# Designing a minibinder against bacterial Cmr5

The most distinctive residue at this site on Cmr5, a protein of type III-B CRISPR systems, was an arginine. Its long side chain offered both a positive charge to pair with and a stem to pack against.

Target sequence: MKQNTTGTAITLRTREQQMAESAYQCIEKRADGKRSDEYLSFANSFPSLIHSCGLVQAIAFAKAKGKNDTLEDLAKVLDIPLEELTVNARTKSLSSYMLLSRETLMAAGWLKRYAQALYKNSTEEEKSDDTMLP

Starting 63-residue minibinder: NELYKEVADIFEEVTAKIAKKYGDDEEELKKFSKEVQKEGIEKLKERGLDPEKFKERFFQPLQ

A model of the two together, with the target as the first chain:
């Protein structure tokens, strides 16, 4: 550990904290895009789709509808290659599939939450109050 | 498992076809989910596969 001695912590982030940070970065990156309304609409629905239909079907729907931004962000948040999510999930053992399903649901939840916070705040008459934060 | 791959391929094909009929809002996705489950189950039965063996991974209980 060659870092300075000012208390730089060893990463103590849980998997969920790592996902939340990654999801925020994904959403912040797209905040300038005109696609934010479409993204938000699907982000609102996608966690429910996983619950009601299952992971394979949710991914297949996203692929069929051209939701590439969502799939790319999910893979980024999960920290796996895109093909691992969109192709290889189909051939996993049941236990690995169920784990991926739970993690994908968590990732989708964070993307939904941040899309609501960053995209919907502007449209829900929320005041632009994050122009200065510590 | 080769059998899970075959079932996943069935659901992917069924899902892609049915997705064209529905939008992506929650009400539409509920209808989509029900139709995909029905069609997937029918396709499995056509192939002599027992849908109950795959429900944990591929579909919700029918209403």
């Amino acid at each position: 550990m060659k870092q300075n001695t000012t208390g730089t912590a060893i990463t103590l982030r849980t998997r969920e904290q790592q996902m939340a940070e990654s999801a925020y970065q994904c959403i912040e990156k797209r905040a300038d895009g005109k696609r934010s309304d479409e993204y938000l609409s699907f982000a609102n629905s996608f966690p429910s789709l996983i619950h009601s239909c299952g992971l394979v079907q949710a991914i297949a729907f996203a692929k069929a509808k051209g939701k590439n931004d969502t799939l790319e962000d999910l893979a980024k948040v999960l920290d796996i290659p895109l093909e691992e999510l969109t192709v290889n999930a189909r051939t996993k053992s049941l236990s690995s599939y169920m784990l991926l399903s739970r993690e994908t649901l968590m990732a989708a939840g964070w993307l939904k939450r941040y899309a609501q916070a960053l995209y919907k705040n502007s449209t829900e008459e929320e005041k632009s109050d994050d122009t200065m934060l510590p | 498992n080769e059998l899970y791959k075959e079932v996943a391929d069935i659901f992917e094909e069924v899902t892609a076809k049915i997705a064209k009929k529905y939008g992506d809002d929650e009400e539409e996705l509920k209808k989509f989910s029900k139709e995909v489950q029905k069609e997937g189950i029918e396709k499995l039965k056509e192939r002599g596969l027992d849908p109950e063996k795959f429900k944990e991974r591929f579909f919700q209980p029918l209403q």

The structures were modeled and the outcomes computed, so read every effect on binding as a prediction.

The binder's first helix ran from that arginine, target R90, toward target F61. Its second helix covered target L49 to C53, and its third reached target Y97. Each mutant was compared with the template, meaning the best design up to that point. All substitutions are in the binder.

## Helices 2 and 3

The first mutant combined L29I and Q60N, and predicted binding was improved. Isoleucine kept the leucine's packing on target S45 and L49 but lost F61 in this model. The shorter N60 gave up a hydrogen bond to the target's H51 backbone and its contact with S52. Binder E12 gained packing on target R90, but the contacts did not really explain the improvement. This mutant became the template.

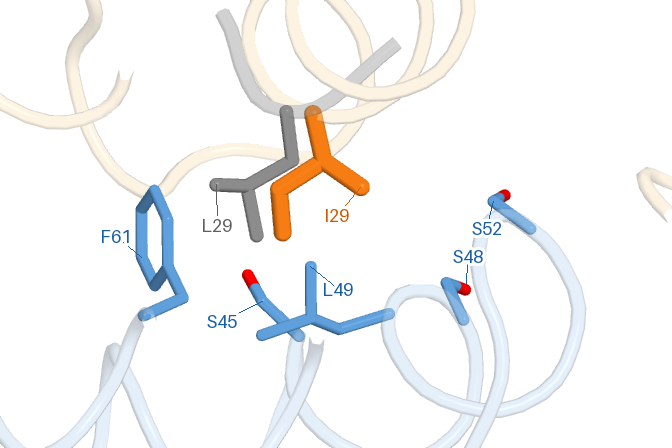
L29I near target S45, L49 and F61, with the old side chain in gray, the new one in orange and target residues in blue. Throughout, dashed lines are the polar contacts of just the one model drawn; the description keeps to bonds found in a majority of the models.

Y22M with R57Y gave a far poorer predicted binder. M22 preserved the backbone hydrogen bond to target K65. Y57 still packed on target Y97, but the arginine's hydrogen bonds to the backbone of target R90, K92 and S93 vanished. Arginine can donate to several carbonyls at a helix end, which tyrosine cannot mimic, although the change at 22 may also have contributed.

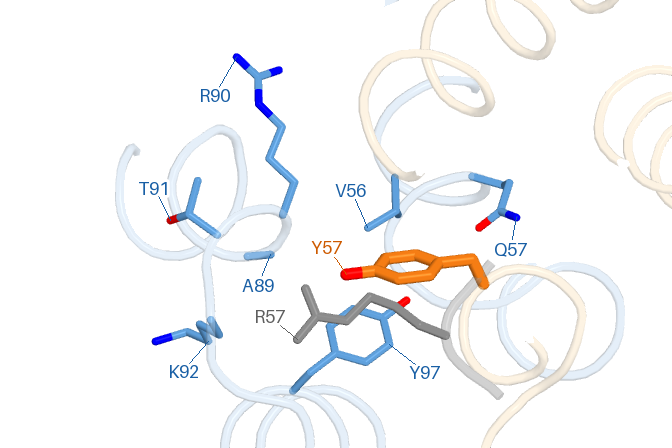
R57Y beside target R90, K92 and Y97.

With K5E, I29L and F59L, predicted binding was reduced. E5 packed on target T91 as the lysine had, and position 59 still only grazed target Q57. Restoring leucine recovered target F61, while binder E12 lost its packing on target R90. Regaining a hydrophobic contact was evidently not enough, and the template stayed.

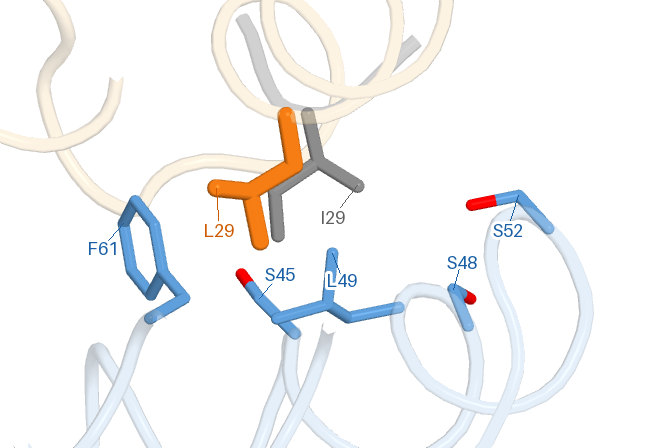
I29L among target S45, L49 and F61.

## Helix 1 and the surface from R90 to F61

The mutant carrying N1H, Y4S and E12M was expected to be a weaker binder. Positions 1 and 4 made only glancing contacts before and after. M12 packed more broadly, on target V56, A60 and R90, but could not form the glutamate's salt bridge to R90. Binder D9 lost its bridge too, so the added packing probably failed to repay the lost charge pairing.

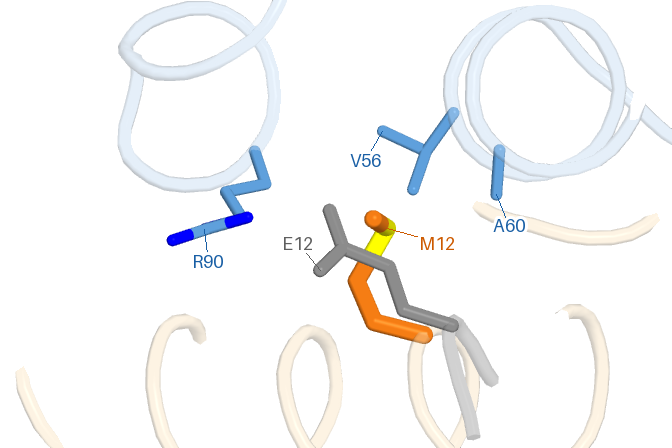
E12M facing target V56, A60 and R90.

Next came T15V and A16E, which made a better predicted binder. Valine occupied the threonine's place against target Q57, A60 and F61. Exchanging a hydroxyl for a methyl keeps the shape and plausibly suits this largely nonpolar patch. E16 had no lasting contact, where alanine had brushed target A64. Elsewhere, binder Y4 gained target K92 and S93, and binder S33 gained target C53. Both substitutions entered the template.

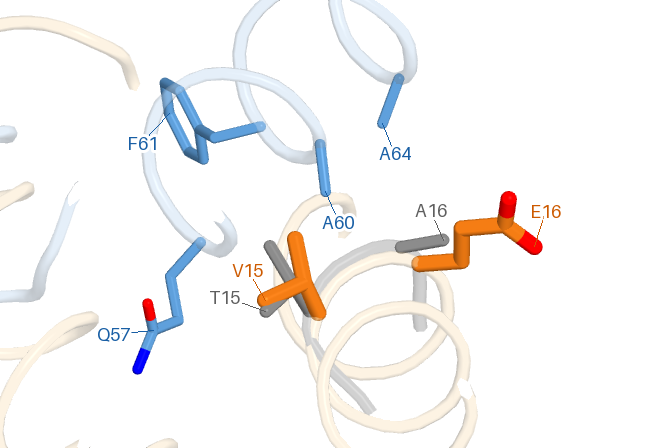
T15V and A16E near target Q57, A60, F61 and A64.

E12F and V15I together sharply reduced predicted binding. F12 lay against target R90 without a salt bridge, while I15 kept target Q57 and A60 but lost F61. Binder Y4 and F11 also lost packing. Two larger side chains on adjacent turns may have unseated the helix, compounding the loss of charge.

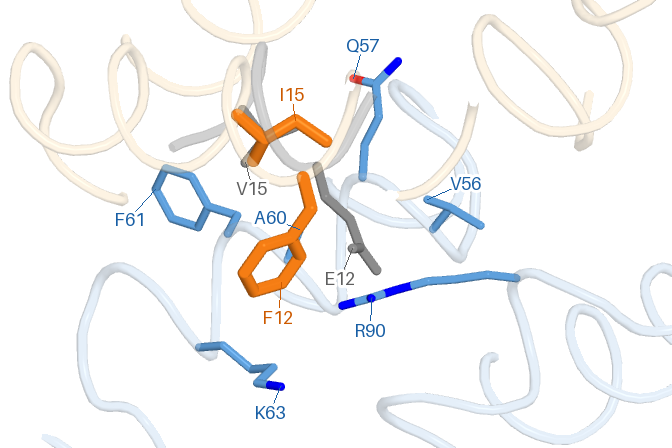
V15I and E12F with target Q57, A60, F61 and R90.

A19L plus F58M was also expected to be a much weaker binder. L19 added target A64 to the existing contacts with F61 and K65, but binder V15 lost target F61 and binder D24 lost target F42. M58 retained neither the phenylalanine's packing on target V56 nor its backbone hydrogen bond to Q57. Crowding at 19, loss of the ring at 58, or both could have been responsible.

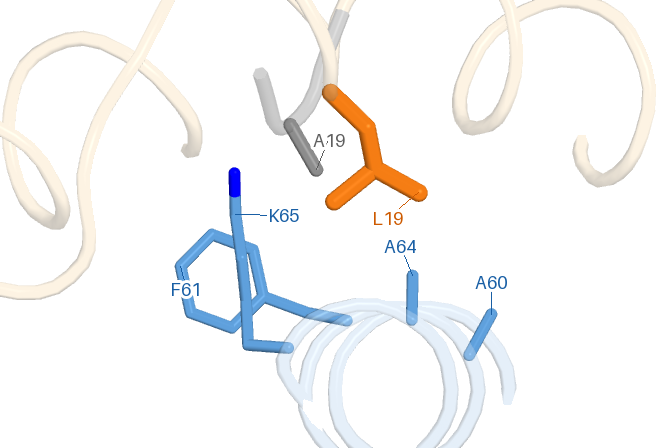
A19L next to target F61, A64 and K65.

Predicted binding was improved by the combination of Y4R, K5E and F11M. Where tyrosine had rested on target K92 and S93, R4 packed on T91 and hydrogen-bonded to its backbone. E5 also packed on T91 and placed a negative charge near target R90, while M11 kept the contact with target Q57. K5E had already appeared in a poorer mutant, so it could not simply be given the credit. All three were carried forward.

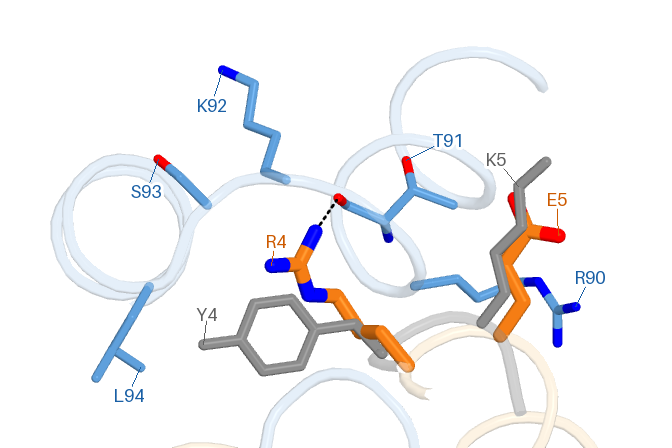
Y4R and K5E beside target R90, T91, K92 and S93.

## Charged contacts at both ends of the site

D9K with D24H produced a poorer predicted binder. Position 9 lost its salt bridge to target R90 and made no stable contact. H24 gained a hydrogen bond to target S41 and packing on S45, but gave up the aspartate's salt bridge to K67. Both substitutions removed an acid facing a basic target residue, a likely cost that the new contacts did not cover.

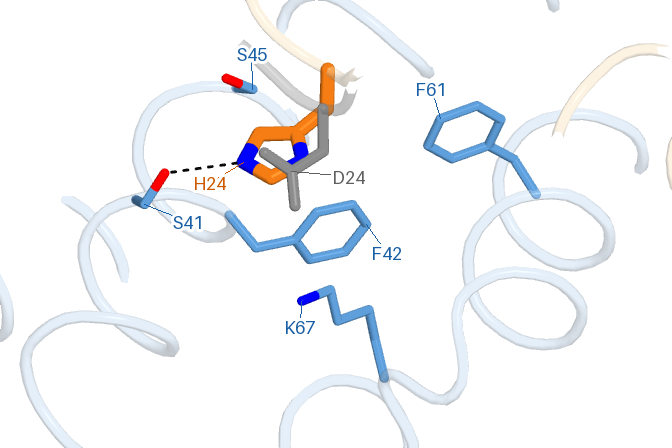
D24H among target S41, F42, S45, F61 and K67.

When D9K was combined with F59G and Q63N, predicted binding was again reduced. K9 now packed on target R90, putting like charges together in place of a salt bridge, and binder R4 lost its hold on target T91. G59 only skimmed the target around C53, where the phenylalanine had no consistent contact, and N63 lost a faint touch on target R102.

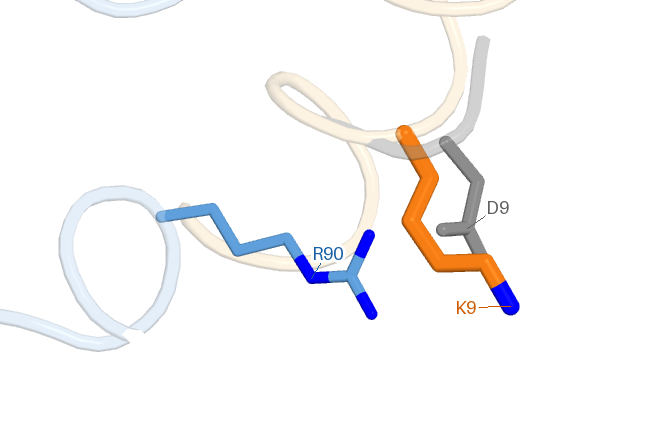
D9K beside target R90.

The pairing of D24H and R57L was expected to be a weaker binder. Histidine again traded the bridge to target K67 for contacts with S41 and S45. L57 stayed against target Y97 but could not supply the arginine's hydrogen bonds, which in this template went to the backbone of target A89 and K92. As with tyrosine, packing alone seemed a poor replacement.

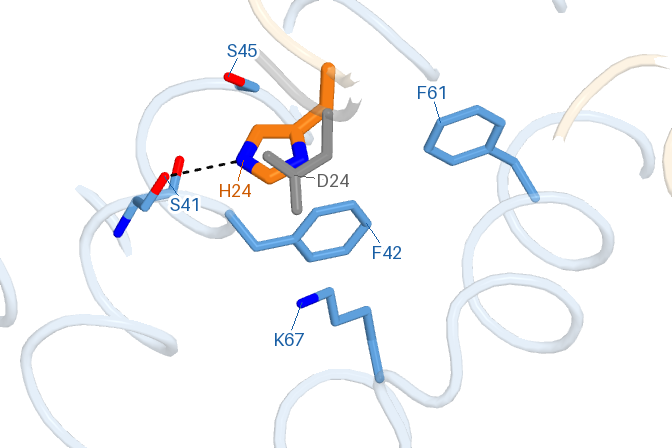
D24H with target S41, S45 and K67.

## The central patch around L49 and C53

E56D and F59G lowered predicted binding. D56 still packed on target L94, and G59 made only light contact with target C53 and G54. The losses lay in helix 2, where binder F32 and V36 left target C53 and binder S33 lost its hydrogen bond to target S52. Glycine and aspartate both favor helices less than the residues they replaced, so a loosened helix 3 may have disturbed its neighbor.

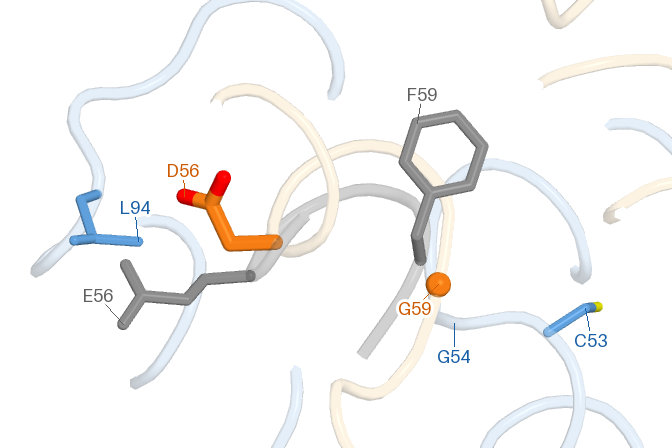
E56D and F59G near target C53, G54 and L94.

A mutant with D25T and I29G was a poorer predicted binder. Position 25 hardly reached target S45 in either form. In the current template's model, I29 packed on target S45, S48, L49 and F61, whereas glycine merely brushed L49. Emptying that hydrophobic space was the likelier cause, and the template was kept.

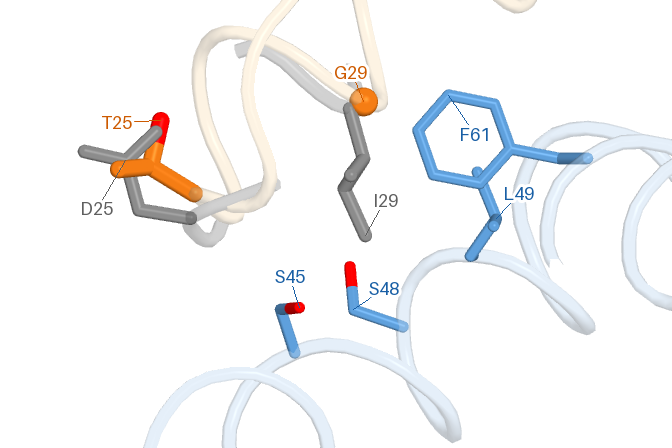
I29G and D25T by target S45, S48, L49 and F61.

## The R90 edge and the helix 2 face

With E5K and D9T, predicted binding was essentially unchanged. K5 packed on target T91 just as glutamate had, and T9 replaced the salt bridge to target R90 with a hydrogen bond. This suggested that a neutral polar partner could serve at 9, and that the charge at 5 was not decisive. Neither substitution was adopted.

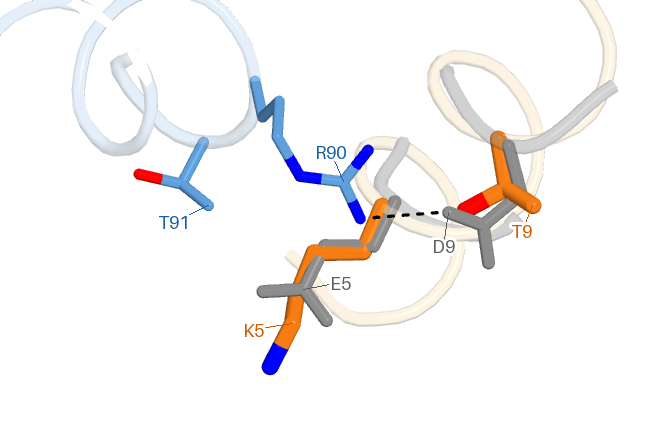
E5K and D9T beside target R90 and T91.

E12I with F32Y was expected to be a weaker binder. Y32 kept the ring's packing on target L49, C53 and F61 and added a hydrogen bond to the Q57 backbone. I12 gained target A60 but lost the salt bridge to R90. That loss was shared by every hydrophobic replacement at 12, although burying the tyrosine hydroxyl may have carried its own cost.

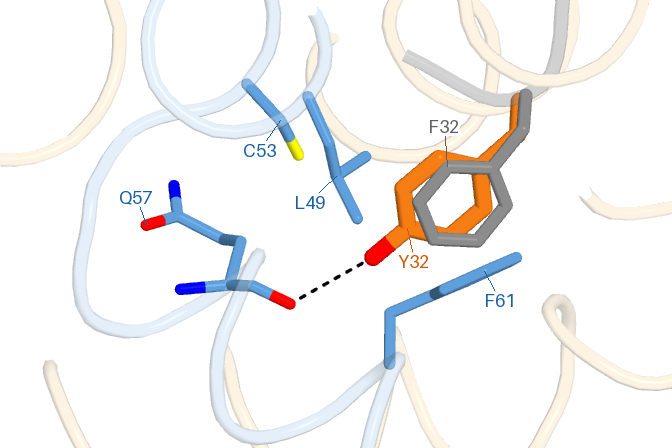
F32Y against target L49, C53, Q57 and F61.

Y22A together with E26D left predicted binding greatly reduced. A22 kept the backbone hydrogen bond to target K65, and the shorter D26 only grazed target S45, where glutamate had packed. Binder I29 also lost target S48 and F61. These changes hardly explained so large a drop. Both mutants lacking Y22 fared very poorly, so its ring may have supported the binder's own loop.

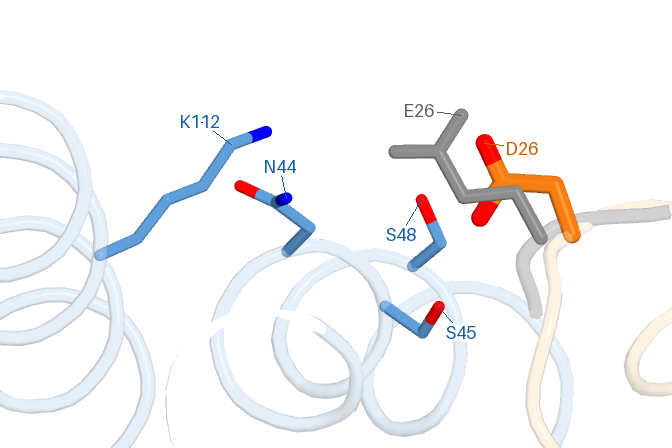
E26D near target S45 and S48.

## What Cmr5 wants from a binder

The best design was the template formed by Y4R, K5E and F11M, which also carried L29I, Q60N, T15V and A16E. It was expected to be a far stronger binder than the starting design, and its interface was modeled with confidence.

Final sequence: NELREEVADIMEEVVEKIAKKYGDDEEEIKKFSKEVQKEGIEKLKERGLDPEKFKERFFNPLQ

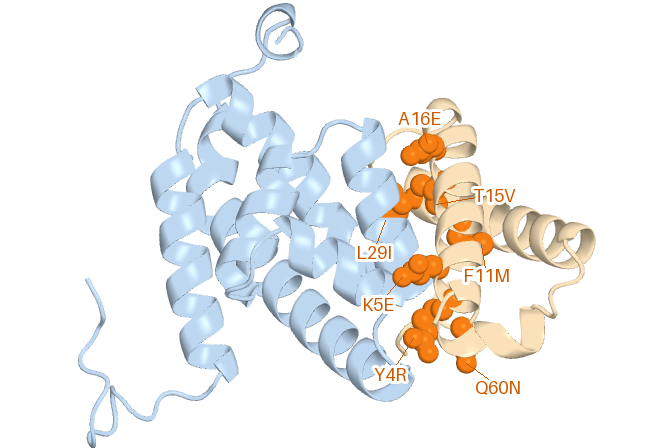
The final complex, with the target in pale blue, the binder in pale orange and side chains that differ from the start as orange spheres.

Every mutant changed several residues, so these preferences are inferences. The predictions favored a hydrophobic center, with binder V15 and a small A19 against target F61, I29 and F32 over target L49, and F58 on target V56.

Around that center, they favored acids opposite the target's basic residues: binder E12 for target R90, supported by aspartate or perhaps threonine at 9, and binder D24 for target K67. Arginines at binder positions 4 and 57 suited the exposed target backbone from A89 to K92, and Y22 appeared worth keeping for the loop.

The predictions argued against hydrophobic residues at 12, lysine at 9, histidine at 24, extra bulk at 15 or 19, glycine at 29 or 59, and replacing R57. Mutants that gained packing while losing a salt bridge were consistently poorer predicted binders.